Researcher: The target is a YlbF family regulator from Bacillota: MENSYREVLKEVDHLVAIIEQSEEYQTYRSLEDKMFQNKELMRVIREIKKKEQELAKKEQFGTSSEKEKKEFQELIAKLEEFPIYQEYQIRQEELNDQFQTILATLNHYFDNK

The starting nanobody, numbered sequentially along its chain, is: QVQLQESGGGLVQAGGSLRLSCAASGNIFSPWSMGWYRQAPGKEREFVASIIRGGITFYADSVKGRFTISRDNAKNTVYLQMNSLKPEDTAVYYCAVKFGPGSPRSDRNAYWGQGTQVTVSS

Backbone model:
Amino acid sequence: MENSYREVLKEVDHLVAIIEQSEEYQTYRSLEDKMFQNKELMRVIREIKKKEQELAKKEQFGTSSEKEKKEFQELIAKLEEFPIYQEYQIRQEELNDQFQTILATLNHYFDNK
Amino acid sequence: QVQLQESGGGLVQAGGSLRLSCAASGNIFSPWSMGWYRQAPGKEREFVASIIRGGITFYADSVKGRFTISRDNAKNTVYLQMNSLKPEDTAVYYCAVKFGPGSPRSDRNAYWGQGTQVTVSS
């Protein structure tokens, strides 16, 4: 039992190492770093996060307005206009698809027991 | 690949109600937004409703007040309660999810379900 569990954890460590060395992961991390260095983009992202938190509270109490939701949509549209953010979204989706394939493979092995 | 399992469509008389659901499975990342689009025969796909993390909701004007979107974060499932249905609501309804911030009314960078038919008879 414990020996089998320890062997599983060793294989997970190996898998993580392979993922971290992949071209897809490296590209994603490089884009993320470049995004964090873009001051205008980060200002927009912070403003979106602030508005999201404010609207979430108002939505919970039924006090959000259509004007505030429209302003929030306009901020997101501004974010989507940044070319580096567009590229980041594509790479994030590619990486997520890889993770889903890995998870499906692991679930398949468990189901076959 | 993200798998989206839609259900709840069917045939209903005008004035009736249906509840659609869509579960996102196999994903370790919680979707940022979940929503619904619809496409009637011979028409372009159009936005219906979406909900983002924190519960913020958006609706097309044509469904506002009649449809209610909600999500169950524990199940990664989005629901669309459709009340006061009209023949004009007849369409294939598609579930869509996004994992990062994006316009709640845009289908850009979205993952899509296969669709479920909703038919409203007069």

Modeller: All structures and binding effects here are computed, not measured.

Researcher: The first trial is F29N/W32F, in the binder's CDR1. How does it do?

Modeller: It ranks lower than the starting design, which remains the parent sequence. Binder F29 rests against target N96, whereas the smaller, polar asparagine finds no lasting partner. Binder W32 spans target F72 and I76, but phenylalanine keeps only I76. Both mutations shrink the contact surface, so either could be responsible.

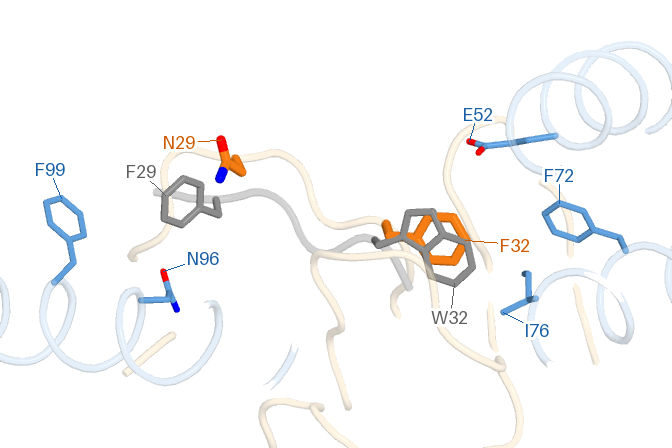
F29N and W32F near target F72, I76 and N96, with old side chains in gray, new ones in orange and target residues in blue. Here and below, any dashes link polar atoms that lie close in one sampled model; the description keeps to bonds found in a majority of the models.

Researcher: What about S103P/N109E in CDR3?

Modeller: That pair ranks lower too. In the parent sequence, the backbone of S103 hydrogen-bonds to target E80, and binder N109 lies against target Q89. The variant cannot be placed reliably on the target. Proline restricts the backbone and lacks an amide hydrogen, which might disrupt the E80 bond, but the glutamate's charge could also matter.

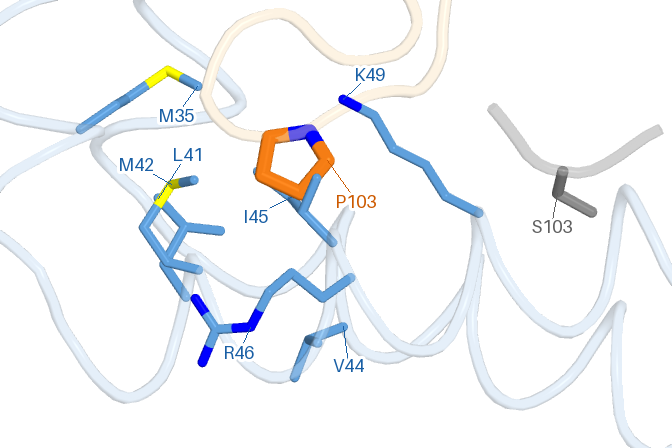
S103P, with the variant superimposed on the earlier design's pose and target M42, I45, R46 and K49 among the residues drawn.

Researcher: How does I56Y, in CDR2, compare?

Modeller: It ranks far lower. Binder I56 fits against E52, L55 and A56 on a target helix, and with tyrosine there is no dependable binding geometry. I infer that this patch suits a compact aliphatic group better than a long ring with a polar tip.

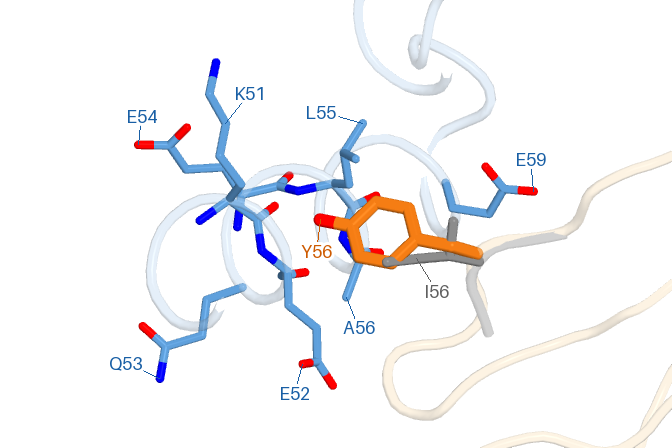
I56Y overlaid on the earlier design's pose, beside target E52, L55, A56 and E59.

Researcher: And I52F/Y111K?

Modeller: This also falls far lower than the parent sequence. Binder I52, in CDR2, touches target E52 and F72, while Y111, in CDR3, meets target E93. The variant's placement is too uncertain to show whether lysine pairs with that glutamate. Phenylalanine may crowd the interface, or the tyrosine ring may be missed.

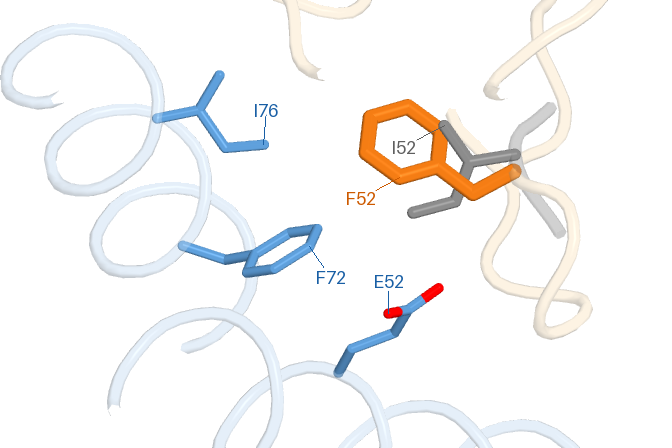
I52F with target E52, F72 and I76.

Researcher: What happens with N27K/F99Y?

Modeller: The design ranks lower, so the parent sequence is still the original. In CDR1, N27 only grazes target N96, while lysine lies along N96 and Q100. In CDR3, the binder's F99 brushes target Q92 and N96, and tyrosine holds neither. Binder Y111 gains a hydrogen bond to target E93. With these gains and so little lost, the contacts do not explain the drop.

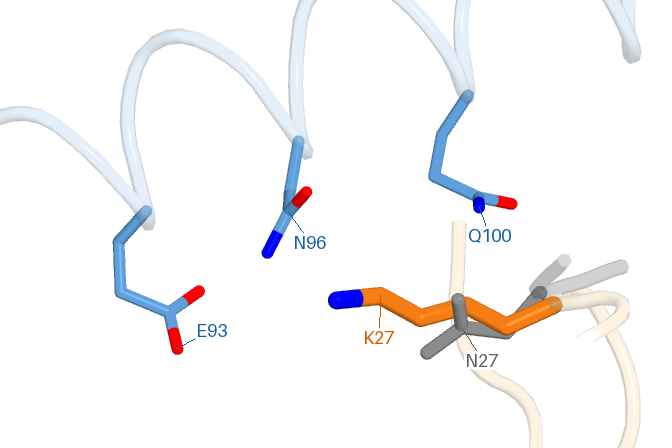
N27K with target E93, N96 and Q100.

Researcher: Where does G26Y/G54S land?

Modeller: It ranks higher and becomes the parent sequence. G26, in CDR1, offers just a backbone hydrogen bond to target Q100. Tyrosine reaches along that helix to L103, A104 and N107, and hydrogen-bonds to N107. In CDR2, G54 hardly meets target A56, whereas serine sits against target E52 and hydrogen-bonds to it. Binder I56 also picks up target F72, and binder R105 bonds to target Q73. Both new side chains plausibly fill unused space, though the credit cannot be divided.

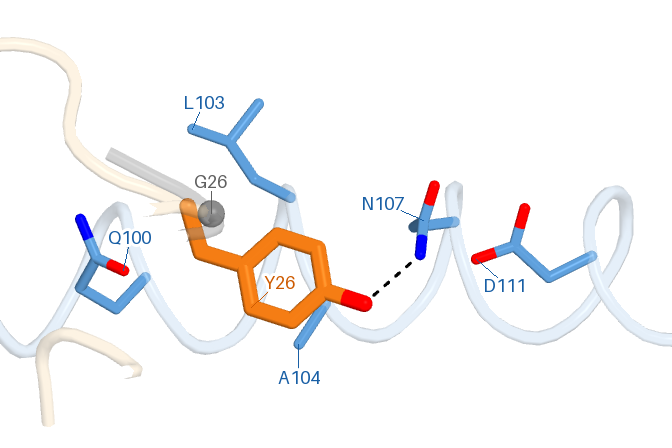
G26Y with target Q100, L103, A104 and N107.

Researcher: On that background, what does N27Y/I56H do?

Modeller: It ranks far lower, with no trustworthy arrangement of the complex. Binder N27 only skims target N96, Q100 and L103 in the parent sequence, while binder I56 nestles among target E52, L55, A56 and F72. That makes the polar histidine the likelier cause, although this trial does not isolate it.

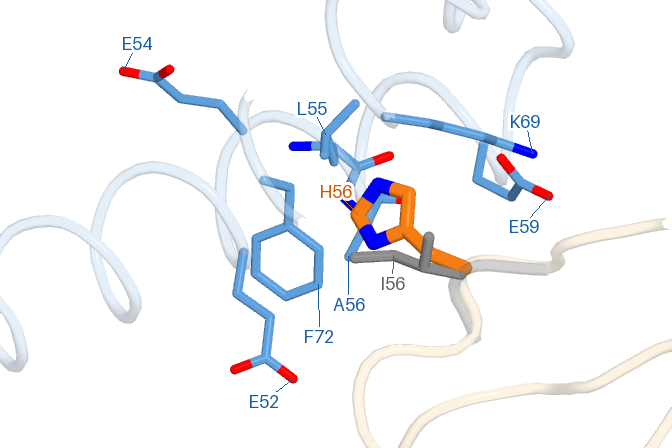
I56H superimposed on the earlier design's pose, near target E52, L55, A56 and F72.

Researcher: And N27Y/R105H?

Modeller: The ranking is about level, and the pair is not kept. Like the asparagine, binder Y27 stays marginal, just brushing target N96. In CDR3, histidine loses the arginine's hydrogen bond and close contact with target Q73. Elsewhere, binder N109 gains target Q89 while other contacts slip, including binder Y26 with target A104. Neither mutated position seems decisive.

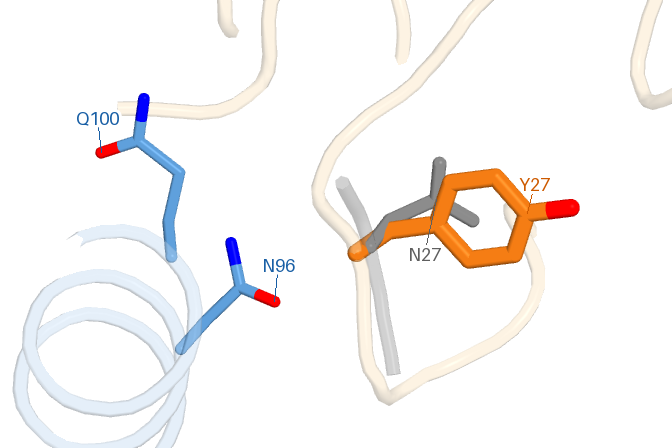
N27Y with target N96 and Q100.

Researcher: What comes of G100L/P101I in CDR3?

Modeller: This one ranks higher, and both mutations carry forward. Binder G100 scarcely reaches target Y85 and Q92, whereas leucine settles against Y88, Q89 and Q92. Binder P101 makes backbone hydrogen bonds to target Y85 and Q89. Isoleucine keeps the Y85 bond and adds nonpolar contact with target I76 and L79. Meanwhile, binder W32 trades target I76 for E52 and F72, and binder V2 meets target Q100. Burying more hydrophobic surface probably helps, but the gain belongs to the pair.

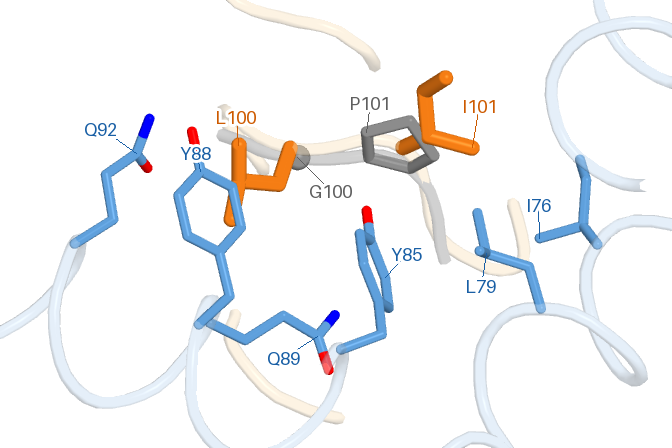
G100L and P101I with target I76, L79, Y85, Y88, Q89 and Q92.

Researcher: How does I56H fare by itself?

Modeller: It ranks far lower than the parent sequence. The isoleucine's fit against target E52, L55, A56 and F72 gives way to an unresolved binding mode. Histidine alone is thus enough to do the damage, presumably because a flat, polar ring cannot stand in for a branched hydrocarbon here.

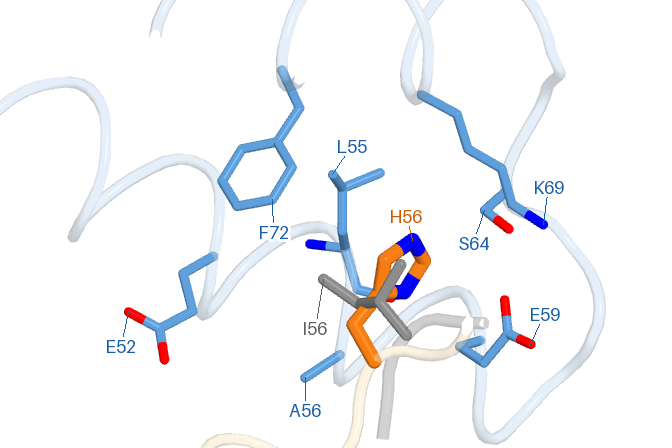
I56H with target E52, L55, A56 and F72.

Researcher: What does S54N change?

Modeller: The ranking hardly moves, so serine stays. Asparagine preserves both the contact and the hydrogen bond with target E52, and binder R53 gains a salt bridge to that glutamate without evident benefit. Either small hydrogen-bond donor appears to serve.

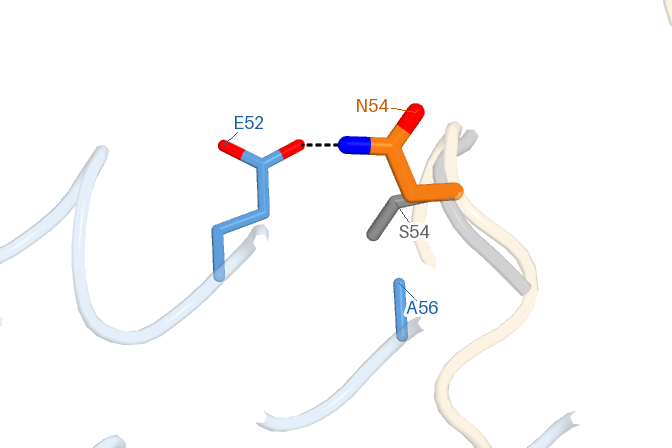
S54N with target E52 and A56.

Researcher: And S103Y, in CDR3?

Modeller: It ranks about the same and is not adopted. The backbone hydrogen bond to target E80 survives, and the ring adds contact with target Q73 and A77. However, binder R105 stops leaning on Q73, so one contact may simply replace another.

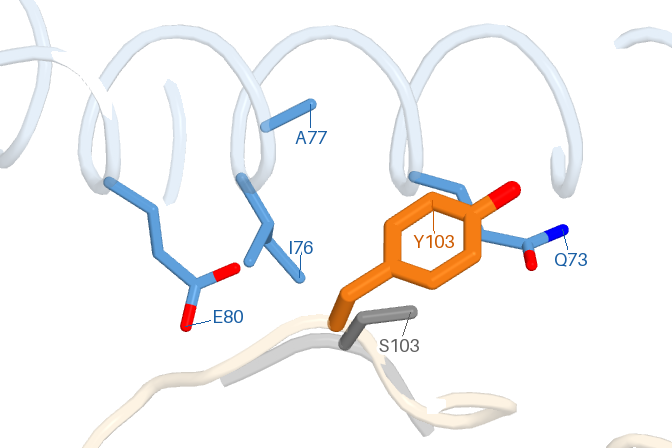
S103Y with target Q73, I76, A77 and E80.

Researcher: What is the result for I56Q?

Modeller: Glutamine ranks far lower, and no convincing complex emerges. It is flexible, so ring shape alone cannot account for this position's sensitivity. Its amide is probably a poor match for target L55, A56 and F72, the nonpolar residues that isoleucine covers.

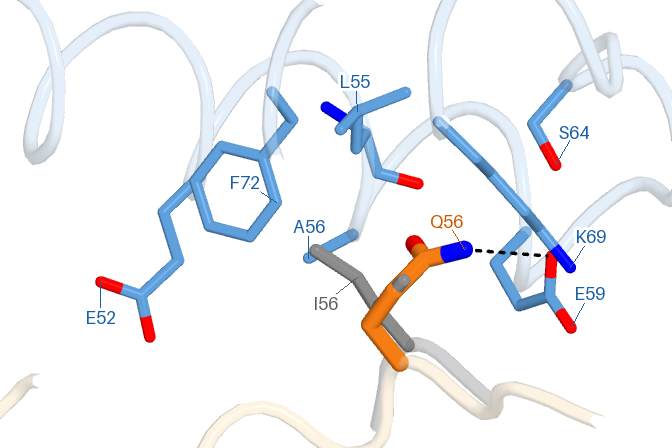
I56Q with target E52, L55, A56 and F72.

Researcher: How about S103M?

Modeller: It roughly ties with the parent sequence, which keeps its serine. Methionine stretches across target Q73, I76 and A77 and retains the backbone bond to E80. Binder R105 loses its packing with target Q73, as does binder V2 with target Q100. Since serine, tyrosine and methionine rank alike, the backbone seems to matter more here than the side chain.

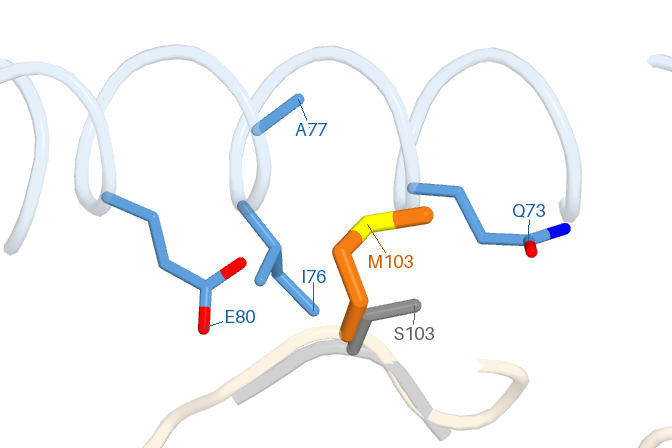
S103M with target Q73, I76, A77 and E80.

Researcher: Where does F58V/I101R rank?

Modeller: Far lower. In CDR2, F58 covers target K69, F72 and Q73, while valine reaches only Q73. In CDR3, arginine leaves the isoleucine's partners, target I76 and L79, to lie against K49 and form a salt bridge with E52. Its backbone bonds to target Y85 and Q89, and binder N109 also bonds to Q89. The new polar contacts apparently cannot repay the lost hydrophobic packing, though either mutation could dominate.

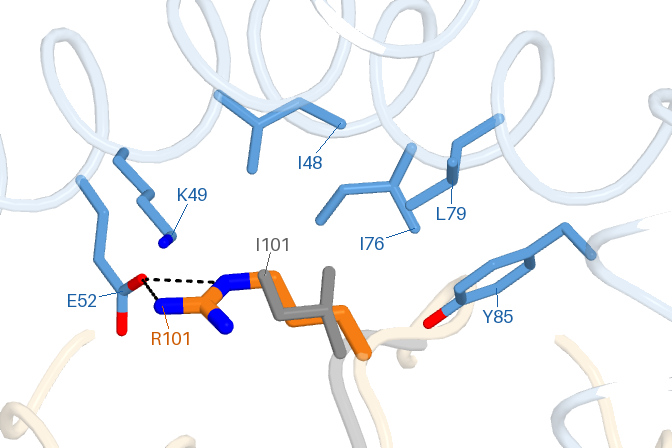
I101R with target K49, E52, I76, L79 and Y85.

Researcher: What does F29W do in CDR1?

Modeller: Tryptophan ranks higher and joins the parent sequence. Phenylalanine rests only on target N96, whereas the larger indole spans target Q92, N96 and F99, on successive helical turns. Binder I28 loses contact with target L103, but the broader aromatic coverage seems to outweigh that.

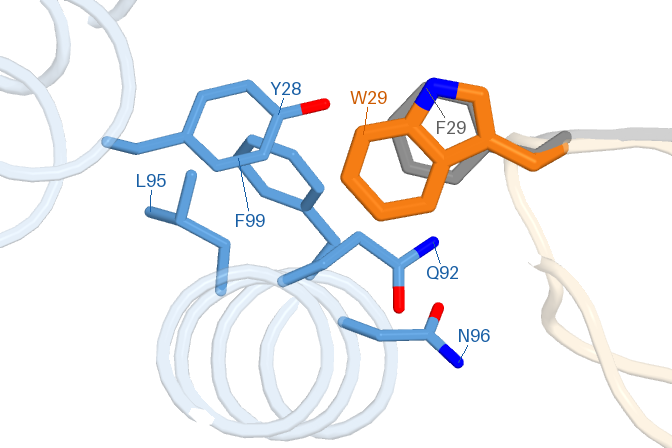
F29W with target Q92, L95, N96 and F99.

Researcher: And I56D/L100Q?

Modeller: That combination ranks far lower and is discarded. The nanobody adopts a different pose, in which aspartate forms a salt bridge with target R46, in place of the isoleucine's contacts with E52, L55 and A56. Binder L100 lies against target Y88, Q89 and Q92, but glutamine merely grazes Q92. Making both hydrophobic side chains polar probably undermines the original pose.

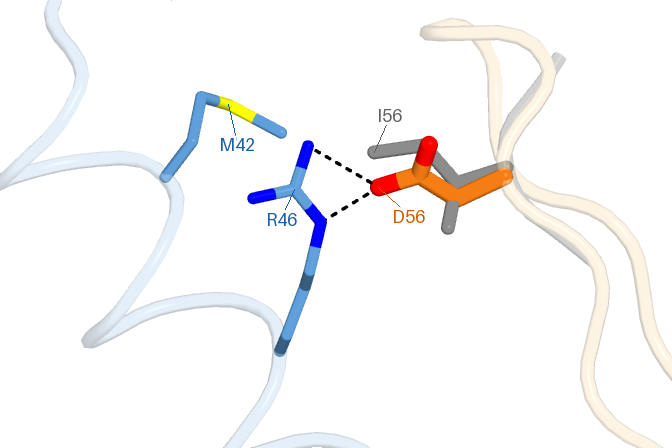
I56D, with the old binder overlaid on the new pose, near target M42 and R46.

Researcher: Which design is best overall?

Modeller: The one carrying G26Y/F29W/G54S/G100L/P101I. It ranks far higher than the starting design, and its interface is predicted with confidence. Its sequence is: QVQLQESGGGLVQAGGSLRLSCAASYNIWSPWSMGWYRQAPGKEREFVASIIRSGITFYADSVKGRFTISRDNAKNTVYLQMNSLKPEDTAVYYCAVKFLIGSPRSDRNAYWGQGTQVTVSS

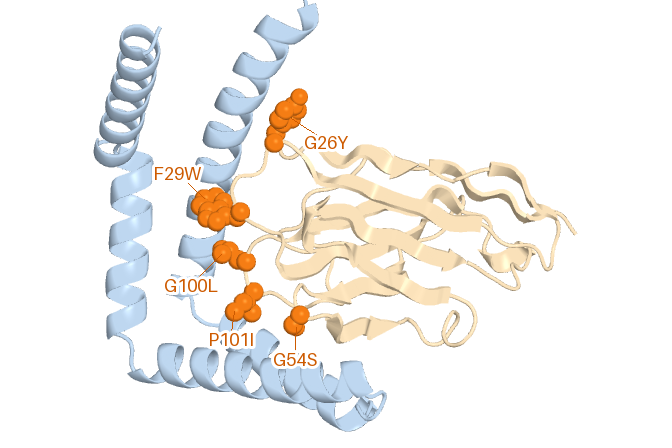
The whole final complex, with the target in pale blue, the binder in pale orange and the side chains that differ from the start as orange spheres.

Researcher: What does this target want from a binder?

Modeller: The predictions favor well-fitted hydrophobic side chains against its helices. The clearest case is binder I56, beside target L55 and A56, where tyrosine, histidine and glutamine each rank far lower. They also favor a large aromatic at binder position 29, across target Q92, N96 and F99.

Paired mutations give less direct support for aliphatic L100 against target Y88, Q89 and Q92, aliphatic I101 against target I76 and L79, and Y26 reaching target L103 and N107. Similar evidence favors a small hydrogen-bond donor at binder position 54, facing target E52, and keeping binder W32, I52 and F58 around target F72. Binder position 103 accepts varied side chains that preserve its backbone bond to target E80.

The predictions argue against shrinking the aromatics that cover the target, or exchanging the aliphatic anchors for polar or charged residues, even when a new salt bridge appears.